An exposed β-strand edge is an awkward surface to bind: its backbone needs hydrogen-bond partners in the right register, while the greasy side chains beside it need covering. That is the problem at this site on a DUF4365 domain-containing protein from Klebsiella pneumoniae, and the binder is a nanobody. The structures and binding effects here are all computed, so take them as plausible estimates rather than measurements.

Target: GQVEFSFYLQLKGTTNPSFNSDGTLSFAFRCSTLNFYHSQEPLVMVAVVNLKDKMDEVYNCPIYYLWLDDEWFKIYEEKLKTQESITLRITIGQL

Starting nanobody: QVQLQESGGGLVQAGGSLRLSCAASGSTFIFFLMGWYRQAPGKQRELVAHSIIGIGTNYADSVKGRFTISRDNAKNTVYLQMNSLKPEDTAVYYCNAFLEKSGNLFSSYWGQGTQVTVSS

Predicted starting complex, target first:
Amino acid sequence: GQVEFSFYLQLKGTTNPSFNSDGTLSFAFRCSTLNFYHSQEPLVMVAVVNLKDKMDEVYNCPIYYLWLDDEWFKIYEEKLKTQESITLRITIGQL
Amino acid sequence: QVQLQESGGGLVQAGGSLRLSCAASGSTFIFFLMGWYRQAPGKQRELVAHSIIGIGTNYADSVKGRFTISRDNAKNTVYLQMNSLKPEDTAVYYCNAFLEKSGNLFSSYWGQGTQVTVSS
């Protein structure tokens, strides 16, 4: 049988990735967008595609993504209310 | 209503090949994330292969080099090409996809499964 759940996706691409010394990618997401998504669904995914060294197929390009759940939104509530954007450090290959 | 339909399962001798298909209906969005899982009797469902637009592919170690995931966006279909099949590949194979429901809202959908039986 089919099983269904829902989430909002904030998908971004970059030709100028900002890498940290530990290999994670830093990327800023608009707080108002994240808050709006979370007001609609408990689960939000943010994802960034590294387009700098584009492969033959777009889905072969490296991607960094992170699931944001109710706990995450509670922890960062104050920043999400007071800042225009929030910068996240995202690891590669988290499938 | 969005639906996923698997096909291509069956009985095959060890060393043989099968190609599984998973066709989506009721959605106009190209698959963002698609994958194949399998479940053998008495075992938990396990990942076989994932493909996500912008991520690439990941395969379970037990199938690397033998299985290939691919897609045909015009037909709204994903495939699993299975070569050099072994008796331990015997399982029900399930398609899973994240499909755009509306705007940036996605849902996770599962097919009903297709049986693959590999005889020695």
């Amino acid at each position: 049988g089919q099983v269904e759940f829902s989430f909002y996706l904030q998908l971004k691409g970059t030709t100028n990735p900002s890498f940290n010394s530990d290999g994670t990618l830093s990327f800023a997401f608009r707080c108002s967008t994240l808050n709006f998504y979370h007001s609609q669904e408990p689960l939000v995914m943010v994802a960034v595609v590294n387009l700098k060294d584009k492969m033959d197929e777009v889905y072969n390009c490296p991607i960094y993504y992170l699931w944001l759940d109710d706990e995450w939104f509670k922890i960062y509530e104050e920043k999400l209310k007071t800042q225009e954007s929030i910068t996240l450090r995202i690891t590669i290959g988290q499938l | 209503q969005v639906q996923l339909q698997e096909s291509g399962g069956g009985l095959v001798q060890a060393g043989g090949s099968l190609r599984l298909s998973c066709a989506a209906s009721g959605s106009t969005f190209i698959f963002f994330l698609m994958g194949w899982y399998r479940q053998a009797p008495g075992k938990q469902r396990e990942l076989v292969a994932h493909s996500i637009i912008g991520i690439g592919t990941n395969y379970a170690d037990s199938v690397k080099g033998r299985f290939t995931i691919s897609r045909d966006n015009a037909k709204n279909t994903v495939y699993l090409q299975m070569n050099s099949l072994k008796p331990e590949d015997t399982a029900v194979y399930y398609c899973n996809a994240f499909l755009e429901k509306s705007g940036n809202l996605f849902s996770s959908y599962w097919g009903q499964g297709t049986q693959v039986t590999v005889s020695s």

Numbering is sequential along each chain, not an antibody scheme. At the start, the nanobody's CDR3 lies along the target strand, with its residues 104, 106 and 108 pairing backbone to backbone with target L9, F7 and F5. Each candidate is compared with the working design, the best so far, and swaps are always in the nanobody.

The first candidate has G56→S in CDR2, where the glycine has no steady contact, and L105→F in CDR3, where the leucine touches target F7, Y8 and E41. The predicted effect is neutral, so the start stays. S56 finds no partner, while F105 keeps the leucine's contacts and adds target S6. There seems to be room for a ring, but little reward.

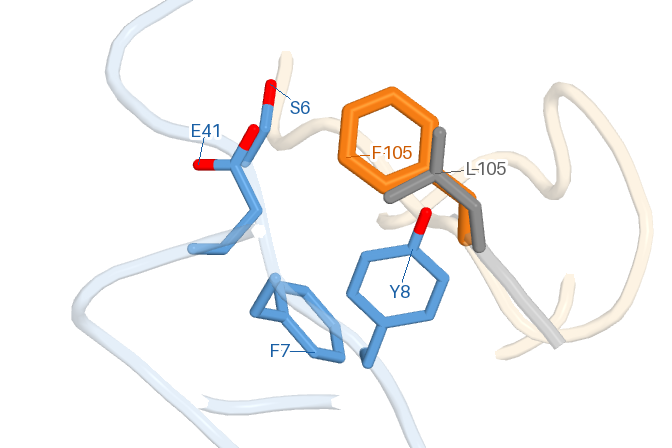
L105→F beside target S6, F7, Y8 and E41, with the old side chain gray, the new one orange and target residues blue. These views use one predicted model apiece and draw its polar contacts as dashes; a bond that most other predictions lack is treated as absent in the text.

Next come F98→Y and S108→R in CDR3. F98 rests against target F5, F7 and W67, and S108 also touches F5. This pair scores far below the working design and cannot be placed reliably. A hydroxyl and a charge may be costly to bury among those rings, though their effects can't be separated.

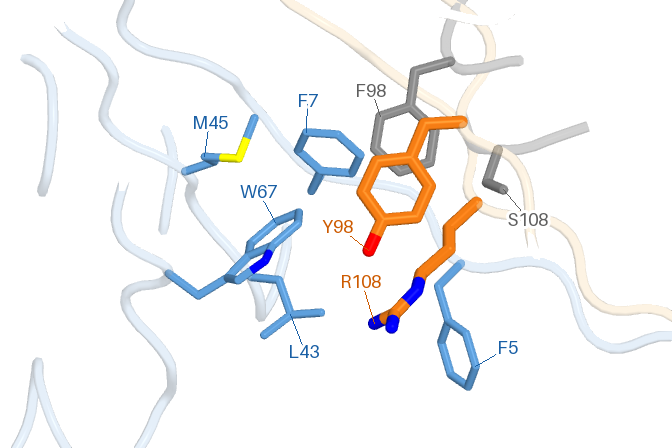
S108→R and F98→Y with target F5, F7, L43, M45 and W67.

In CDR2, I53→Y replaces a contact with target Y59, and G54→F replaces a glycine that grazes target Y59 through I63. The result is level with the working design, which is retained. Y53 has no steady partner and F54 only brushes target V58. Nanobody I55 loses target I63 while F98 gains M45, so the changes may cancel.

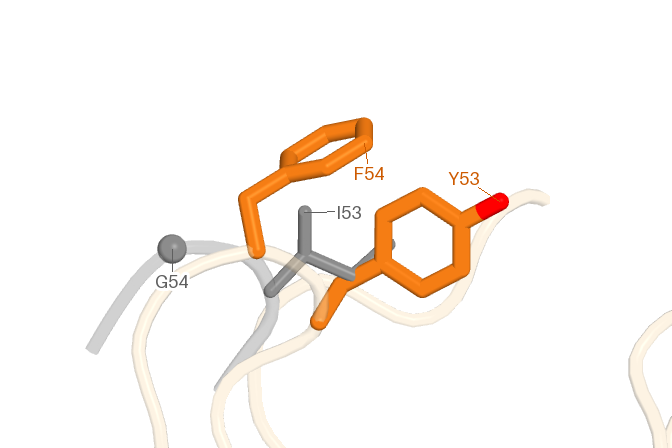
G54→F and I53→Y, with the old binder laid onto the new pose and no target residue near enough to draw.

Another candidate combines G54→E at that grazing glycine, I55→R at a contact with target I63, and Y109→N at a CDR3 contact with target E4. The predicted effect is strongly negative, with no dependable pose. Two charges near a largely nonpolar surface could be responsible, as could losing the tyrosine ring.

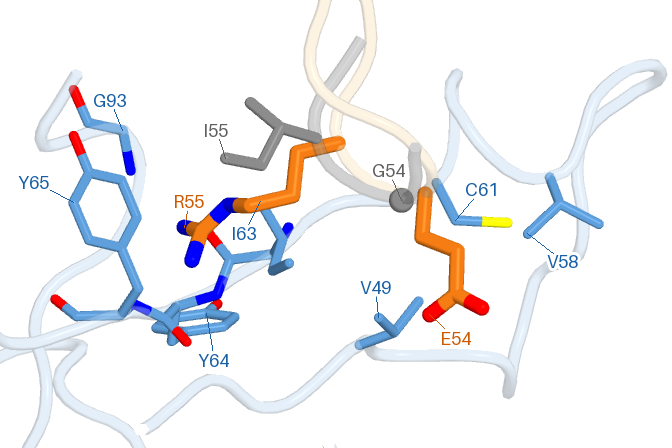
I55→R and G54→E laid onto the earlier pose, near target V49, V58, C61, I63 and Y65.

F98→M, N104→L and L105→V go in together. F98 meets the target's aromatic cluster, N104 hydrogen-bonds to target Y37, and L105 touches target F7, Y8 and E41. The candidate scores below the working design, and its placement is uncertain. Leucine's side chain cannot make the bond to Y37, which is one possible cause.

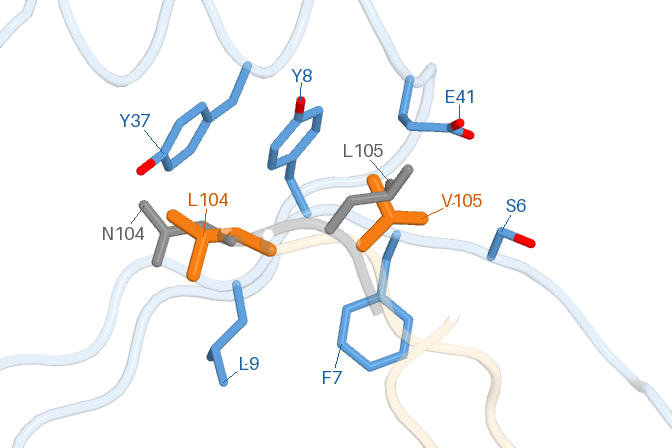
N104→L and L105→V near target F7, Y8, L9, Y37 and E41.

S51→P changes a CDR2 residue with no steady contact, and S107→P changes one that hydrogen-bonds to target E4 and S6. Here the predicted effect is large and negative, and no convincing complex emerges. Proline lacks a backbone NH and restricts the chain, so either swap could distort a strand.

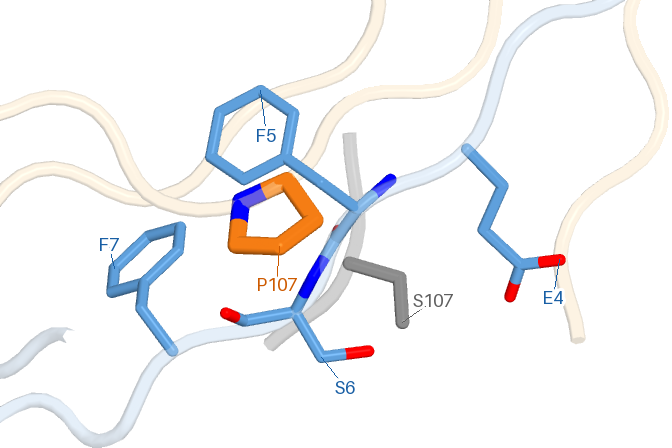
S107→P laid onto the earlier pose, beside target E4, F5, S6 and F7.

Then come F32→L, F98→Q and S107→V. F32, in CDR1, covers target L9, L11 and M45; F98 meets the aromatic cluster; S107 bonds to target E4 and S6. The trio lands below the working design, without a trustworthy pose. Plausibly, a smaller residue at 32 and a polar one at 98 cover the hydrophobic face less well.

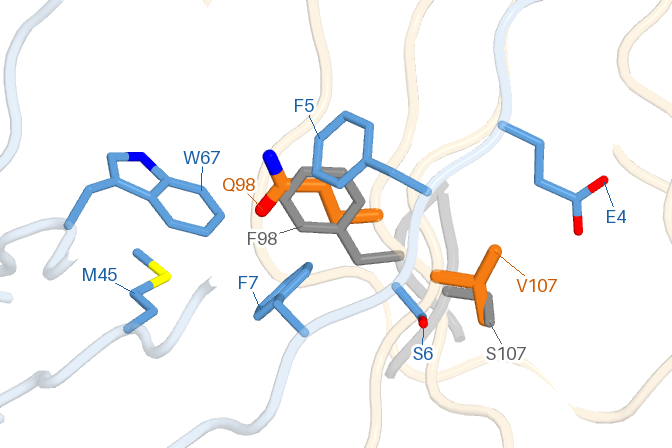
F98→Q and S107→V near target E4, F5, S6, F7, M45 and W67.

S108→M is tried alone, on the serine that touches target F5 and pairs with its backbone. It scores above the start and becomes the working design. M108 keeps the backbone bond and reaches target F5, F7 and W67, so its flexible, nonpolar side chain probably fills space that serine leaves open.

The pose also shifts. The nanobody's framework Y37 now hydrogen-bonds to target Y65 and touches L95, and its I52 meets target I63. Meanwhile, nanobody I53, I55 and F98 let go of target Y59, I63 and F5, respectively.

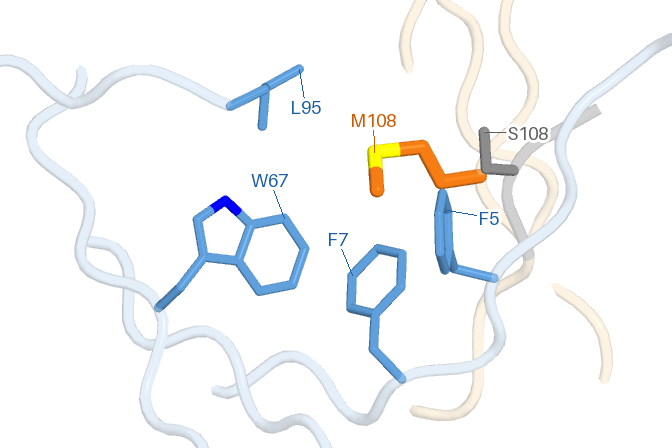
S108→M with target F5, F7, W67 and L95.

On that background come F98→I, F106→Y and S107→M. F98 now touches target F7, M45 and L95, F106 lies against F7 and L9, and S107 hydrogen-bonds to E4. The predicted effect is positive, and all three carry forward. I98 touches only F7, Y106 preserves its predecessor's contacts, and M107 trades the hydrogen bond for packing along target E4, F5 and S6. Framework V2 and W110 gain contacts with target Q2 and V3. Broader coverage of the strand may explain the gain, but no single swap can claim it.

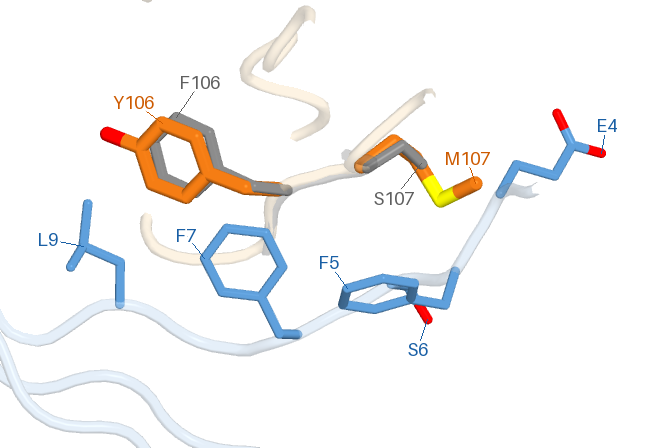
F106→Y and S107→M along target E4, F5, S6, F7 and L9.

The next candidate carries F32→H, L105→N and Y109→G, whose original residues touch target L9, Y8 with E41, and E4, respectively. It falls far below the working design. H32 has no steady contact, N105 bonds to the target F7 backbone but loses E41, and G109 only skims the strand. Nanobody M107 also loses E4. New hydrogen bonds, including some at the nanobody's N-terminus, apparently cannot repay the lost packing.

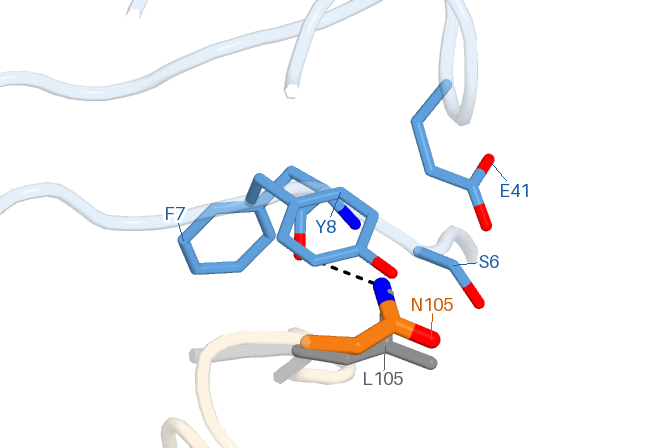
L105→N beside target S6, F7, Y8 and E41.

G56→P alters a glycine that only brushes target V58 and Y59. The predicted effect is strongly negative. P56 is just as loosely engaged, near target Y59, N60 and C61, so contacts don't explain the drop. Since serine was tolerated earlier, I suspect proline's backbone restriction.

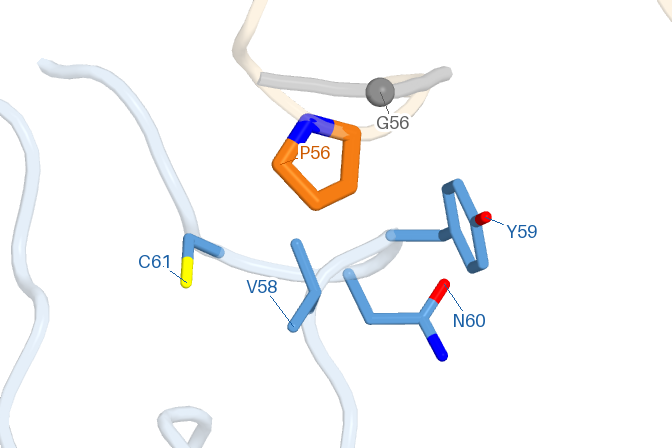
G56→P near target V58, Y59, N60 and C61.

N104→T replaces the asparagine that touches and hydrogen-bonds to target Y37 while pairing with the L9 backbone. This scores below the working design. T104 keeps the backbone pairing and touches target Y8 and Y37, but the hydrogen bond to Y37 disappears. Threonine's hydroxyl may simply not reach.

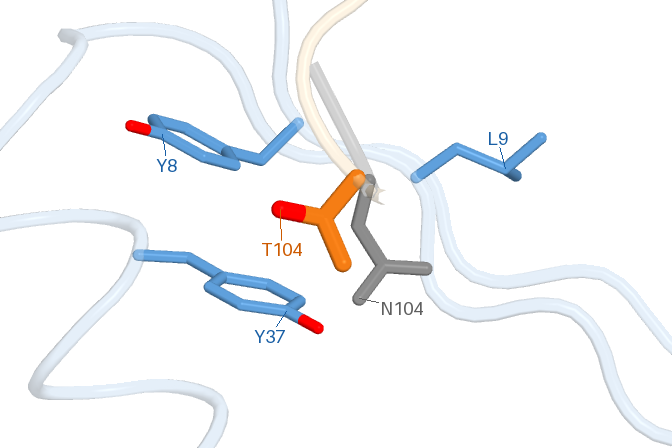
N104→T with target Y8, L9 and Y37.

G56→L and T57→N change residues lightly touching target Y59, while Y106→G removes the ring against target F7 and L9. The candidate comes in far below the working design, its pose unresolved. Glycine at 106 would strip packing and loosen the paired strand, although the CDR2 swaps may contribute.

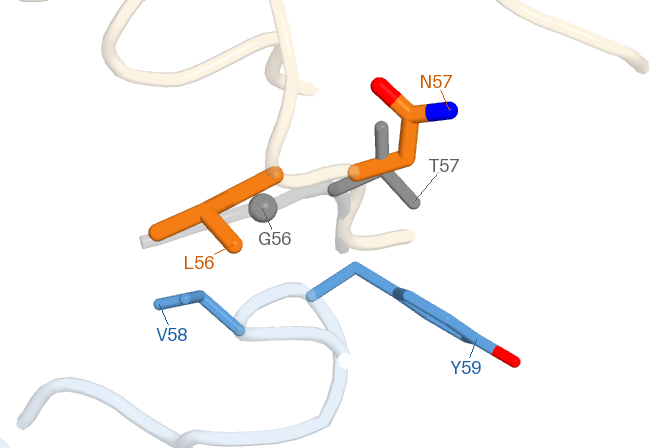
G56→L and T57→N laid onto the earlier pose, near target V58 and Y59.

F32→W changes the ring on target L9, and N104→D changes the hydrogen-bond partner of target Y37. Together they have a positive predicted effect and join the working design. W32 still covers L9, while D104 keeps both the Y37 bond and the backbone pairing and adds contact with target Y8. A carboxylate may accept the tyrosine's hydrogen bond better, or the larger ring may bury more surface; neither swap is tested alone.

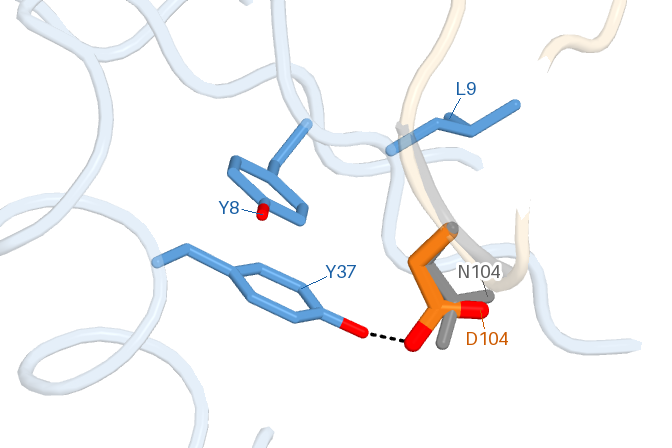
N104→D with target Y8, L9 and Y37.

Y109→R replaces the ring lying against target E4. It scores far below the working design. R109 does form a salt bridge with E4 and a hydrogen bond to target Q2, and nanobody W32 and L105 gain contacts. However, M107 loses target F5 and S6, and V2 loses its bond to Q2. An exposed salt bridge is probably worth less than the arrangement the tyrosine supports.

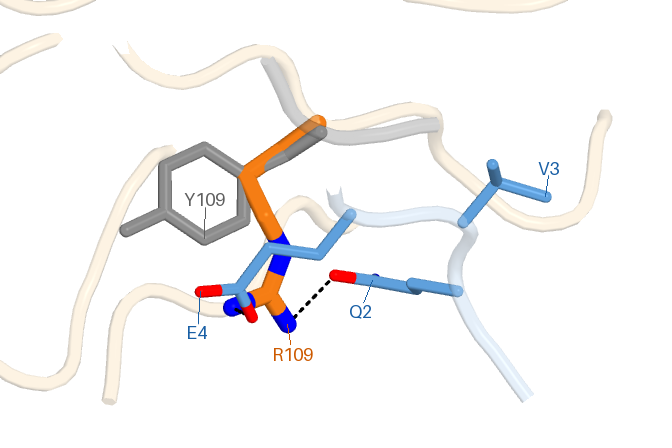
Y109→R beside target Q2, V3 and E4.

L33→V, I55→V and D104→Y change residues contacting target L95, V49 and Y37, respectively. The predicted effect is negative, so they are dropped. V55 still reaches V49, but V33 loses L95, as does a hydrogen bond from nanobody Y37. Y104 touches target Y8 and Y37 without the side-chain hydrogen bond. That echoes the threonine result, though the losses at L95 may matter too.

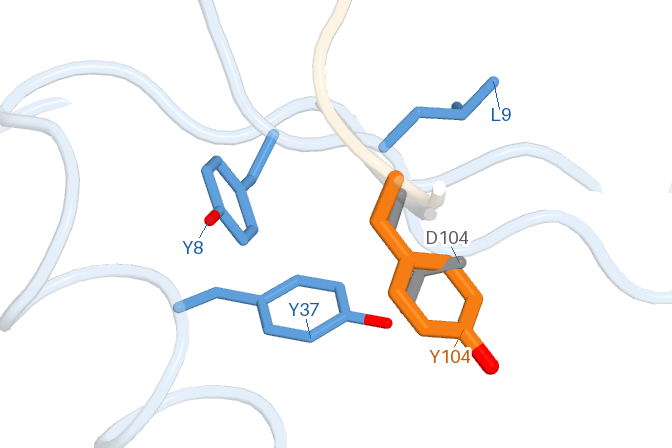
D104→Y with target Y8, L9 and Y37.

The best design therefore carries F32→W, F98→I, N104→D, F106→Y, S107→M and S108→M. It scores far above the start, with a confidently predicted interface.

Final nanobody: QVQLQESGGGLVQAGGSLRLSCAASGSTFIFWLMGWYRQAPGKQRELVAHSIIGIGTNYADSVKGRFTISRDNAKNTVYLQMNSLKPEDTAVYYCNAILEKSGDLYMMYWGQGTQVTVSS

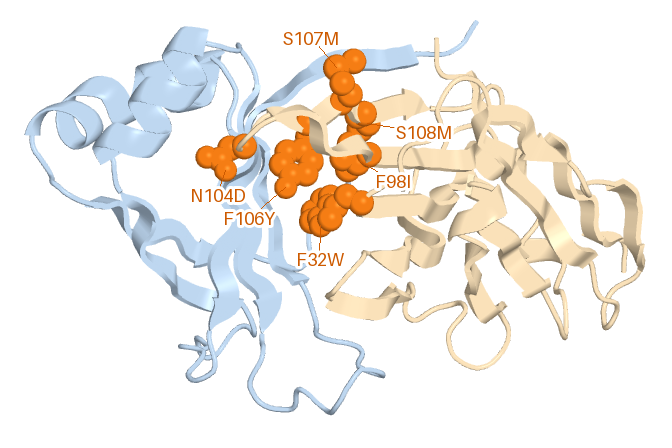
The final complex, with the target pale blue, the nanobody pale orange and side chains that differ from the start as orange spheres.

For this target, the predictions favor an extended CDR3 whose positions 104, 106, 108 and 110 pair with the backbone of target L9, F7, F5 and V3. The clearest side-chain preference is methionine at nanobody 108, reaching into target F5, F7, W67 and L95. Position 104 does best with aspartate or asparagine bonding to target Y37. With less certainty, the predictions also favor large hydrophobic rings at 32 and 106 over target L9, tyrosine at 109 against E4, and nonpolar residues at 33, 98, 105 and 107. They disfavor proline at 56, arginine at 109 and threonine at 104. The combined swaps further suggest avoiding charges beside the hydrophobic patches, and glycine or proline within the paired strand.